The target is large ribosomal subunit protein eL30 from the Asgard group.

Target sequence: MSSKEEAVNLEKALRITLKTGKVIIGSKRSLKAIKKGQLRMIIKANNCPKRISSDIDKYCNEFEPKIDVYDFKGSSWDLGFLCGKPYMISVLGIVSAGDSEITKLIRG

Starting minibinder: GPPDFSIIFDKDRAFIKVGDQRAEIRLKSENEFILEDEKGDEVELEREEFPIPEELLEEIEEFLRENQ

The two are predicted to dock like this:
């Protein structure tokens, strides 16, 4: 699957998840959700600060089952846009995919 | 790349505007900001999560400290 097709498929799947599933927006809320075992998946923007990215990776490795971590190719501005927000989002947590195949599109 | 955005200072409030949407910027603490969109949805951002020039971020922080 080409990078262009992968980006389009992720955008489509995320929009379905936003409508039919449940997400947690923001690095701080997502870290808390990892500790509570609430997340199936984490999406990190390509410009997520190194400290925050490291904290996410550490927490995801400390809990079972392992949470799938996807490195989104776009910036935090792009992720905000996909979520319909006028602000940057460094980290997005997926609680429930809803009707989407988002977890299937992103191995791990 | 980054979208076209603008920072709006209106009386004692600050906003970030992207396209036809905006969010109010508030200080939570020294290194933490709250952004609230027009629907009332909020995100908490640490200082380092802002991909905007540091000089601009310093201006926003100083404004909010002086006008809150």
């Amino acid at each position: 699957m080409s990078s262009k097709e992968e980006a389009v498929n992720l955008e489509k799947a995320l929009r379905i998840t936003l409508k039919t599933g449940k997400v947690i927006i923001g690095s701080k809320r997502s870290l808390k959700a990892i500790k509570k075992g609430q997340l199936r998946m984490i999406i990190k923007a390509n410009n997520c600060p190194k400290r925050i990215s490291s904290d996410i990776d550490k927490y995801c490795n400390e809990f079972e089952p392992k949470i799938d971590v996807y490195d989104f190719k776009g910036s935090s501005w792009d992720l905000g846009f996909l979520c319909g927000k006028p602000y940057m989002i460094s980290v997005l947590g997926i609680v429930s995919a809803g009707d989407s195949e988002i977890t299937k599109l992103i191995r791990g | 790349g980054p979208p076209d955005f603008s920072i709006i200072f209106d009386k004692d409030r600050a906003f970030i505007k992207v396209g036809d949407q905006r969010a109010e910027i508030r200080l939570k603490s020294e290194n933490e900001f709250i952004l609230e969109d027009e629907k009332g949805d909020e995100v908490e951002l640490e200082r380092e999560e802002f991909p905007i020039p540091e000089e601009l971020l310093e201006e926003i922080e100083e404004f909010l400290r002086e006008n809150q």

None of these binders has been made or tested, and all structures and binding effects are computed predictions.

## Variant 1

Problem: What does E48L+E49I+F50M do in a loop of the starting binder, our first baseline?

Solution: The calculation strongly disfavors it and finds no reliable pose. In the baseline, Glu48 forms a salt bridge with target Arg51, Glu49 hydrogen-bonds to target Ser27 and Ser90, and Phe50 rests on target Met88. Hydrophobic replacements cannot supply those polar bonds.

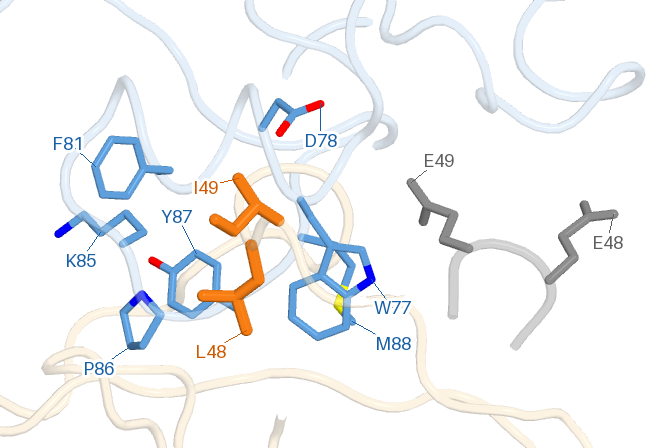
E49I and E48L overlaid on the baseline pose near target Trp77, Tyr87 and Met88, with old side chains gray, new ones orange and target residues blue. Here and below, any dashes link polar atoms that lie close in one sampled model; a bond that most other predictions lack is treated as absent in the text.

## Variant 2

Problem: How does the charge reversal E44R+E49R fare?

Solution: It comes out far behind in the prediction, without a dependable pose. Strand residue Glu44 had paired with target Lys28, and Glu49 sat near target Arg51, so arginines here probably meet repulsion.

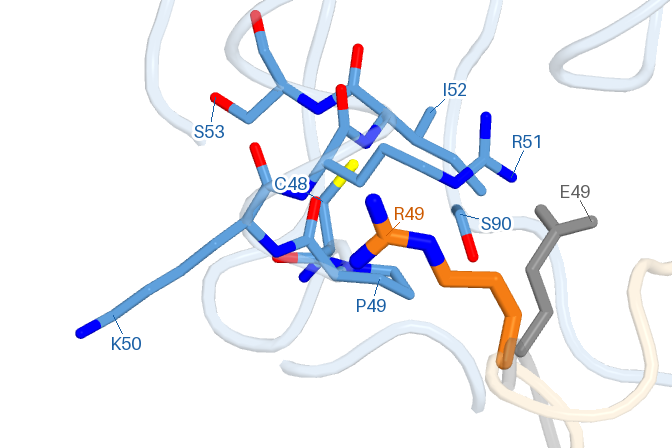
E49R overlaid on the baseline pose, with target Pro49, Arg51 and Ser90.

## Variant 3

Problem: What about E46W+E49M?

Solution: A much weaker binder is expected. Trp46 gives up the strand's salt bridge to target Arg51 and only grazes the surface. Met49 touches target Pro49 but loses the serine hydrogen bonds.

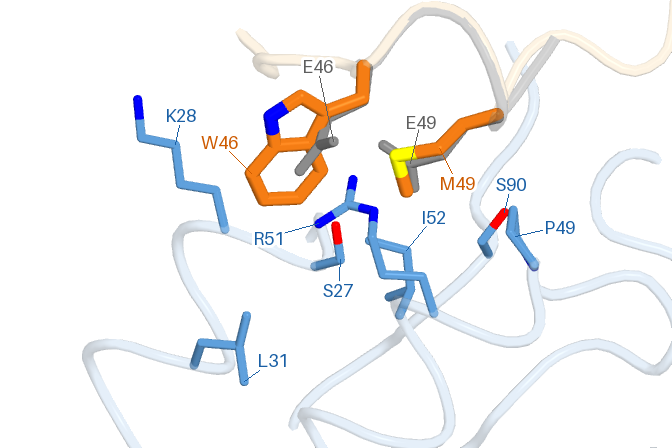
E49M and E46W with target Ser27, Arg51 and Ser90.

## Variant 4

Problem: What follows from Q21R+E48Y, in a strand and a loop?

Solution: The pair is predicted to be deleterious. Arg21 adds contact with target Gly84, and Tyr48 with target Ile52. The extra packing may not repay the lost bridge from Glu48 to target Arg51.

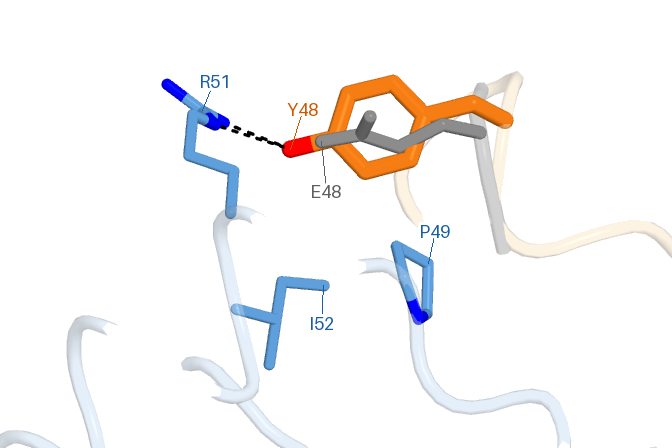
E48Y with target Pro49, Arg51 and Ile52.

## Variant 5

Problem: How does L35K+L45M+I52M compare?

Solution: It is heavily disfavored by the calculation. Strand residue Leu35 lay against target Tyr87, whereas charged Lys35 makes no lasting contact, a likely cost. Met45 keeps its hold on target Met88, and binder position 52 stays peripheral.

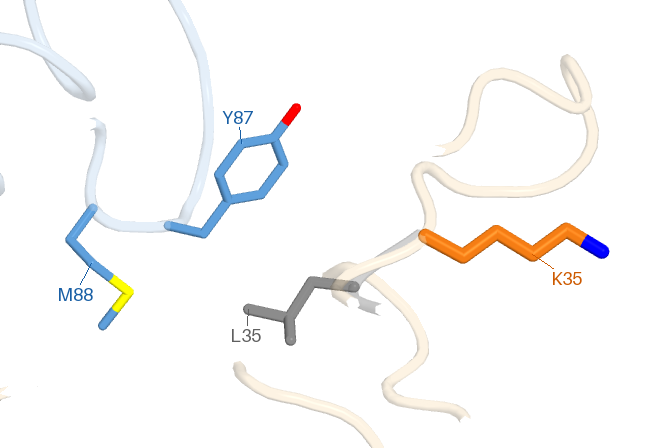
L35K with target Tyr87 and Met88.

## Variant 6

Problem: What do the strand replacements F15W+E42T bring?

Solution: They come out ahead in the prediction and enter the baseline. Glu42 only brushed the target, but Thr42 hydrogen-bonds to target Arg29 through both backbone and side chain. Binder Glu44 also switches its salt bridge from target Lys28 to Arg29. Position 15 has no steady contact before or after, though a contribution from Trp15 cannot be excluded.

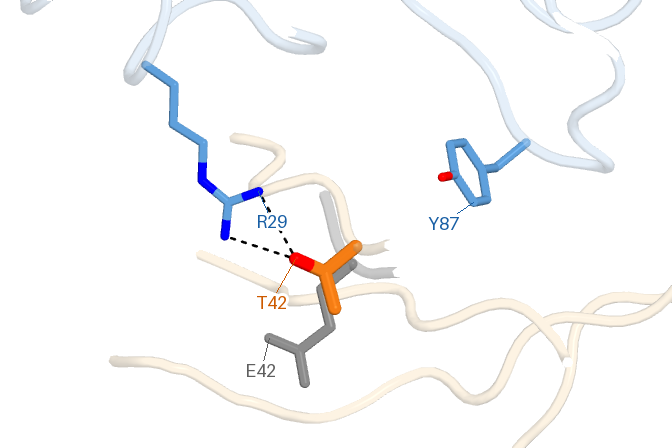
E42T with target Arg29 and Tyr87.

## Variant 7

Problem: How does G1H+E44Q+E49R affect the design?

Solution: It is predicted to be highly deleterious, and no trustworthy pose emerges. The binder's N-terminal residue was marginal to the interface. Likelier causes are removing the charge that paired with target Arg29 and replacing the serine-binding Glu49.

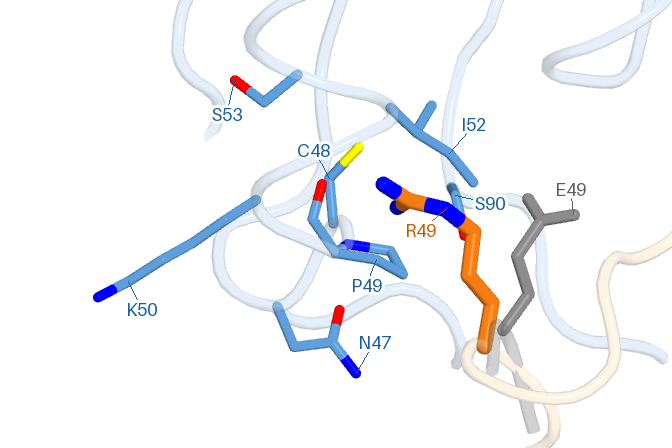
E49R overlaid on the baseline pose, with target Pro49, Ile52 and Ser90.

## Variant 8

Problem: Where does V18Y+R22K+F50H land?

Solution: The prediction puts it far behind. Strand residue Tyr18 reaches target Trp77 as well as Pro86, and position 22 remains peripheral. However, the more polar His50 scarcely meets target Met88, and binder Gln21 loses its hydrogen bond to the target's Gly84 backbone.

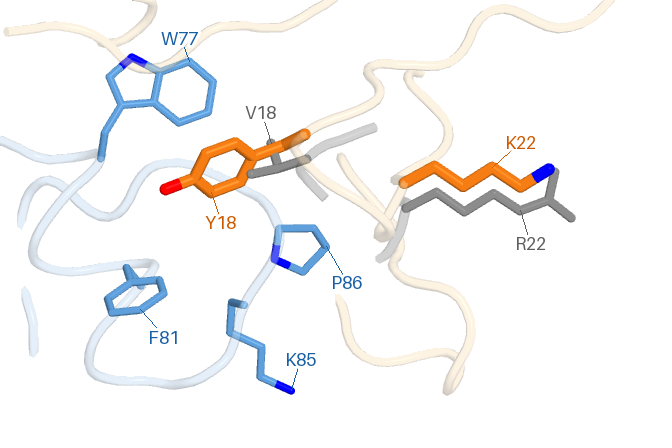
V18Y and R22K with target Trp77 and Pro86.

## Variant 9

Problem: What is the effect of R22Y+L45I, both in strands?

Solution: It is predicted to be neutral, so the baseline stays. Tyr22 merely skims target Pro86, and Ile45 covers target Met88 as leucine did. Binder Glu44 loses its bridge to target Arg29, suggesting that this pairing is dispensable.

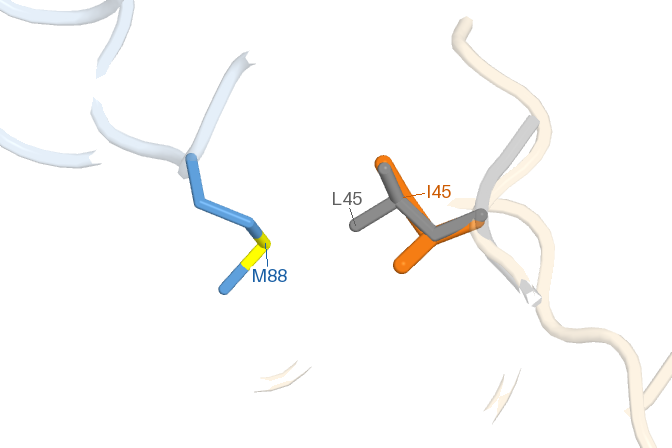
L45I with target Met88.

## Variant 10

Problem: What happens with A23I+E32P+L35A in adjacent strands?

Solution: This is expected to be a far weaker binder. Ile23 loses alanine's contact with target Tyr87, although Ala35 still reaches that ring. Pro32 drops the salt bridge to target Lys28 and may distort its strand. The pose shifts, taking binder Phe5 and Ile16 off target Trp77.

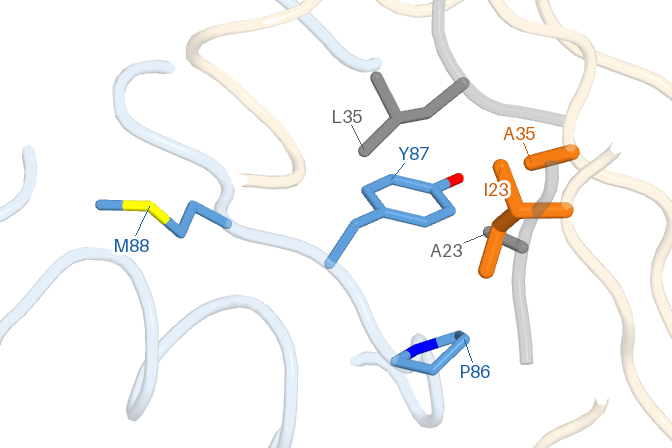
A23I and L35A with target Pro86, Tyr87 and Met88.

## Variant 11

Problem: How does Q21T+L35F perform?

Solution: The calculation disfavors it. The shorter Thr21 still touches target Pro86 but lacks glutamine's hydrogen bond to the target's Gly84 backbone. Phe35 stays on target Tyr87, gaining no new partner for its bulk.

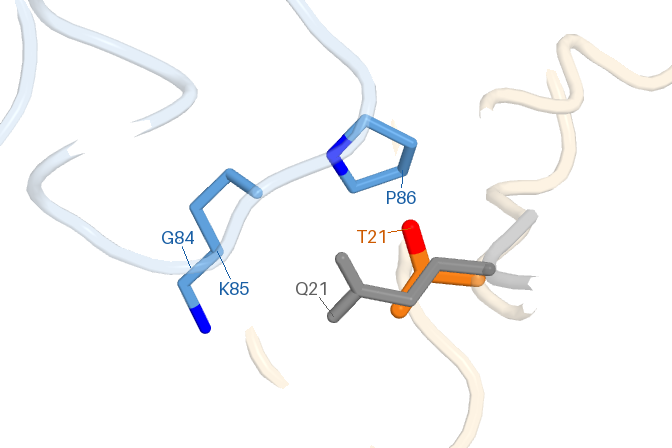
Q21T with target Gly84, Lys85 and Pro86.

## Variant 12

Problem: What does A23L+E32T+F50A do?

Solution: Weaker binding is expected. Leu23 touches target Pro86 as well as Tyr87, but Thr32 cannot form a salt bridge with target Lys28, and little Ala50 leaves target Met88. Binder Phe5 and Ile16 again lose target Trp77, perhaps because a larger residue 23 alters the fit.

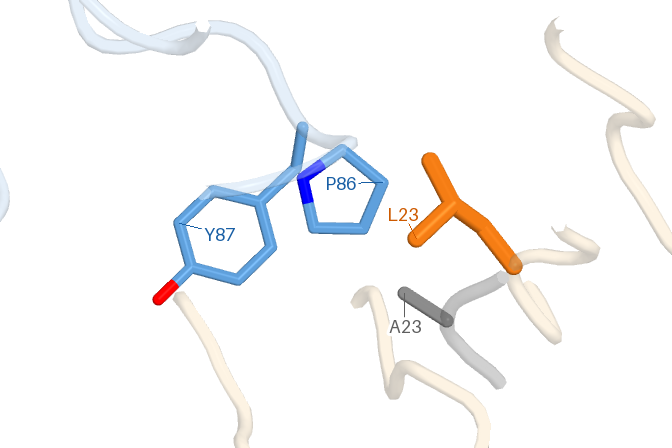
A23L with target Pro86 and Tyr87.

## Variant 13

Problem: What comes of I16L+K39E, in a strand and a loop?

Solution: The calculation favors it, and both replacements are carried forward. Leu16 keeps target Trp77 and also reaches Tyr87. Lys39 had no stable partner, whereas Glu39 joins binder Asp37 and Asp41 in pairing with target Lys85. Either the added packing or the matched charge could explain the gain.

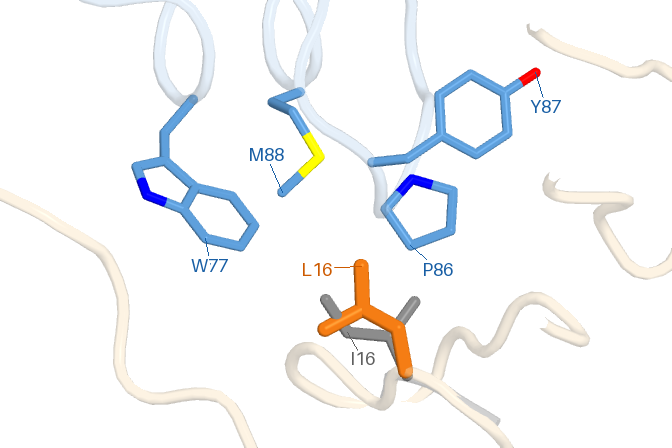
I16L with target Trp77 and Tyr87.

## Variant 14

Problem: How does K28I+F50L+P51A change things?

Solution: A stronger binder is expected, and it becomes the baseline. The binder's strand residue Lys28 sat near the target's own Lys28, and isoleucine removes that like-charge encounter. Leu50 maintains contact with target Met88. Ala51 trades proline's packing for a backbone hydrogen bond to target Trp77, which binder Pro2 and Val18 now also touch. The individual contributions cannot be separated.

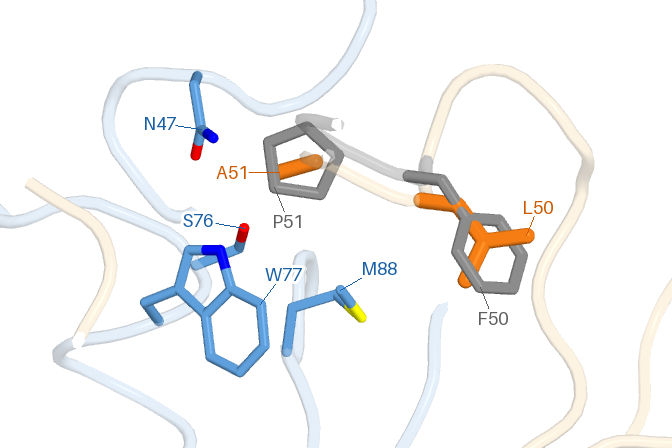
P51A and F50L with target Trp77 and Met88.

## Variant 15

Problem: What does E39L+L45F yield?

Solution: It draws level in the prediction and is not kept. Leu39 forfeits the bridge to target Lys85, while Phe45 spans target Tyr87 and Met88. These effects may cancel, or both may be small.

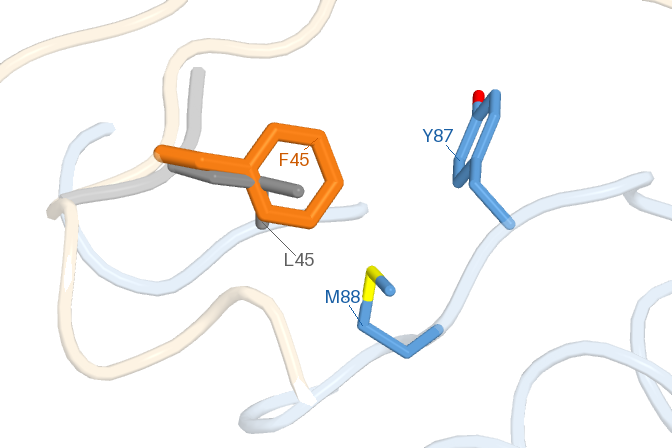
L45F with target Tyr87 and Met88.

## Variant 16

Problem: How do the loop amides of E39Q+E49N fare?

Solution: They are strongly disfavored by the calculation. Gln39 hardly touches target Lys85, and the shorter Asn49 meets target Pro49 but misses Ser27 and Ser90. Since the previous variant gave up Glu39 without a net cost, position 49 is the likelier cause.

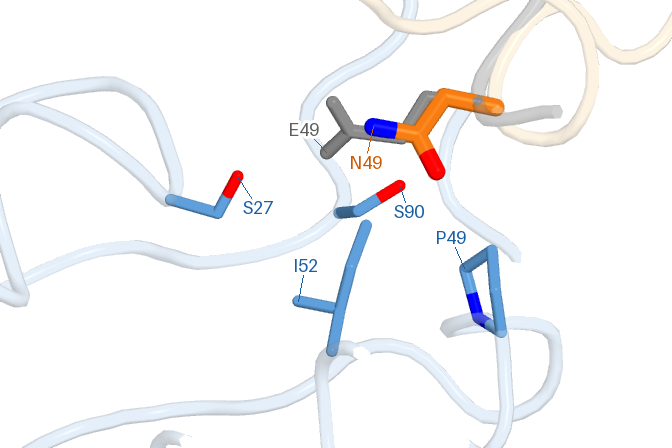
E49N with target Ser27, Pro49 and Ser90.

## Variant 17

Problem: What is the result of E32R+E49A?

Solution: It comes out behind in the prediction. Arg32 puts a positive charge beside target Lys28. Ala49 retains contact with target Pro49 but loses Ile52 and the serine hydrogen bonds.

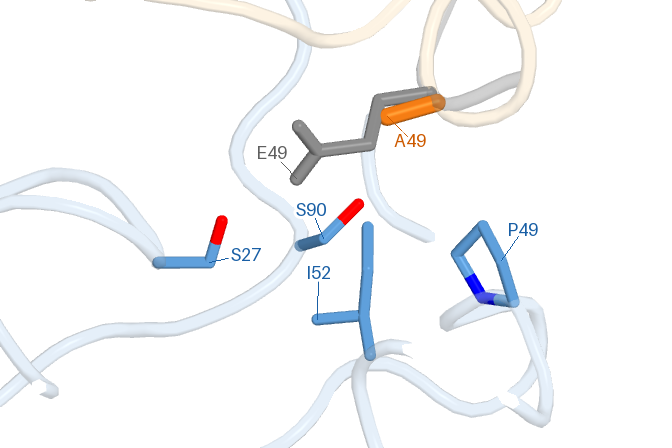
E49A with target Ser27, Ile52 and Ser90.

## Variant 18

Problem: What about P2M+A23G+E49F?

Solution: It is predicted to be severely deleterious, with no credible pose. In the baseline, Pro2 rests on target Trp77, Ala23 on target Tyr87, and Glu49 bonds to the target serines. Phenylalanine cannot reproduce those bonds, though any of the replacements could contribute.

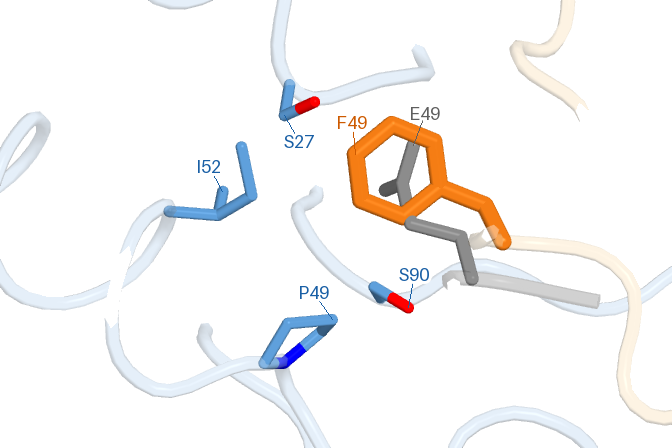
E49F with target Ser27, Pro49 and Ser90.

## The resulting design

Variant 14 is the best overall. It carries F15W+I16L+K28I+K39E+E42T+F50L+P51A and comes out far ahead of the start in the prediction, with a confidently modelled interface.

Final sequence: GPPDFSIIFDKDRAWLKVGDQRAEIRLISENEFILEDEEGDTVELEREELAIPEELLEEIEEFLRENQ

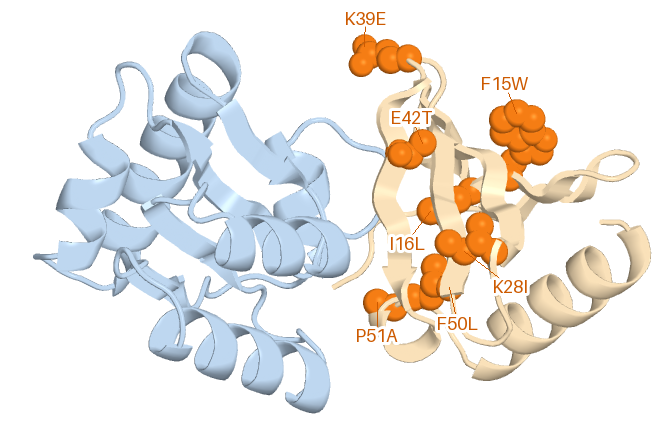
The final complex, with the target pale blue, the binder pale orange and side chains that differ from the start as orange spheres.

## What this target wants

The predictions favor hydrophobic cover for target Trp77, Pro86, Tyr87 and Met88. Binder Pro2, Pro3, Phe5, Leu16 and Val18 gather on Trp77, while Ala23, Leu35 and Val43 meet Tyr87. Leu45 and Leu50 cover Met88, with position 45 appearing to tolerate isoleucine or phenylalanine too.

Around this patch, they favor acids facing the target's basic residues: Asp37, Glu39 and Asp41 at Lys85, and Glu46 and Glu48 at Arg51. Hydrogen bonds from binder Gln21, Thr42 and Ala51 reach target Gly84, Arg29 and Trp77, respectively. The most consistent signal is binder Glu49, which bonds to target Ser27 and Ser90. Every variant replacing it falls behind, although each carries other replacements too.

The calculations argue against positive charge near target Lys28 or Arg51, a charged residue at binder position 35, a tiny or polar one at 50, and added bulk at 23.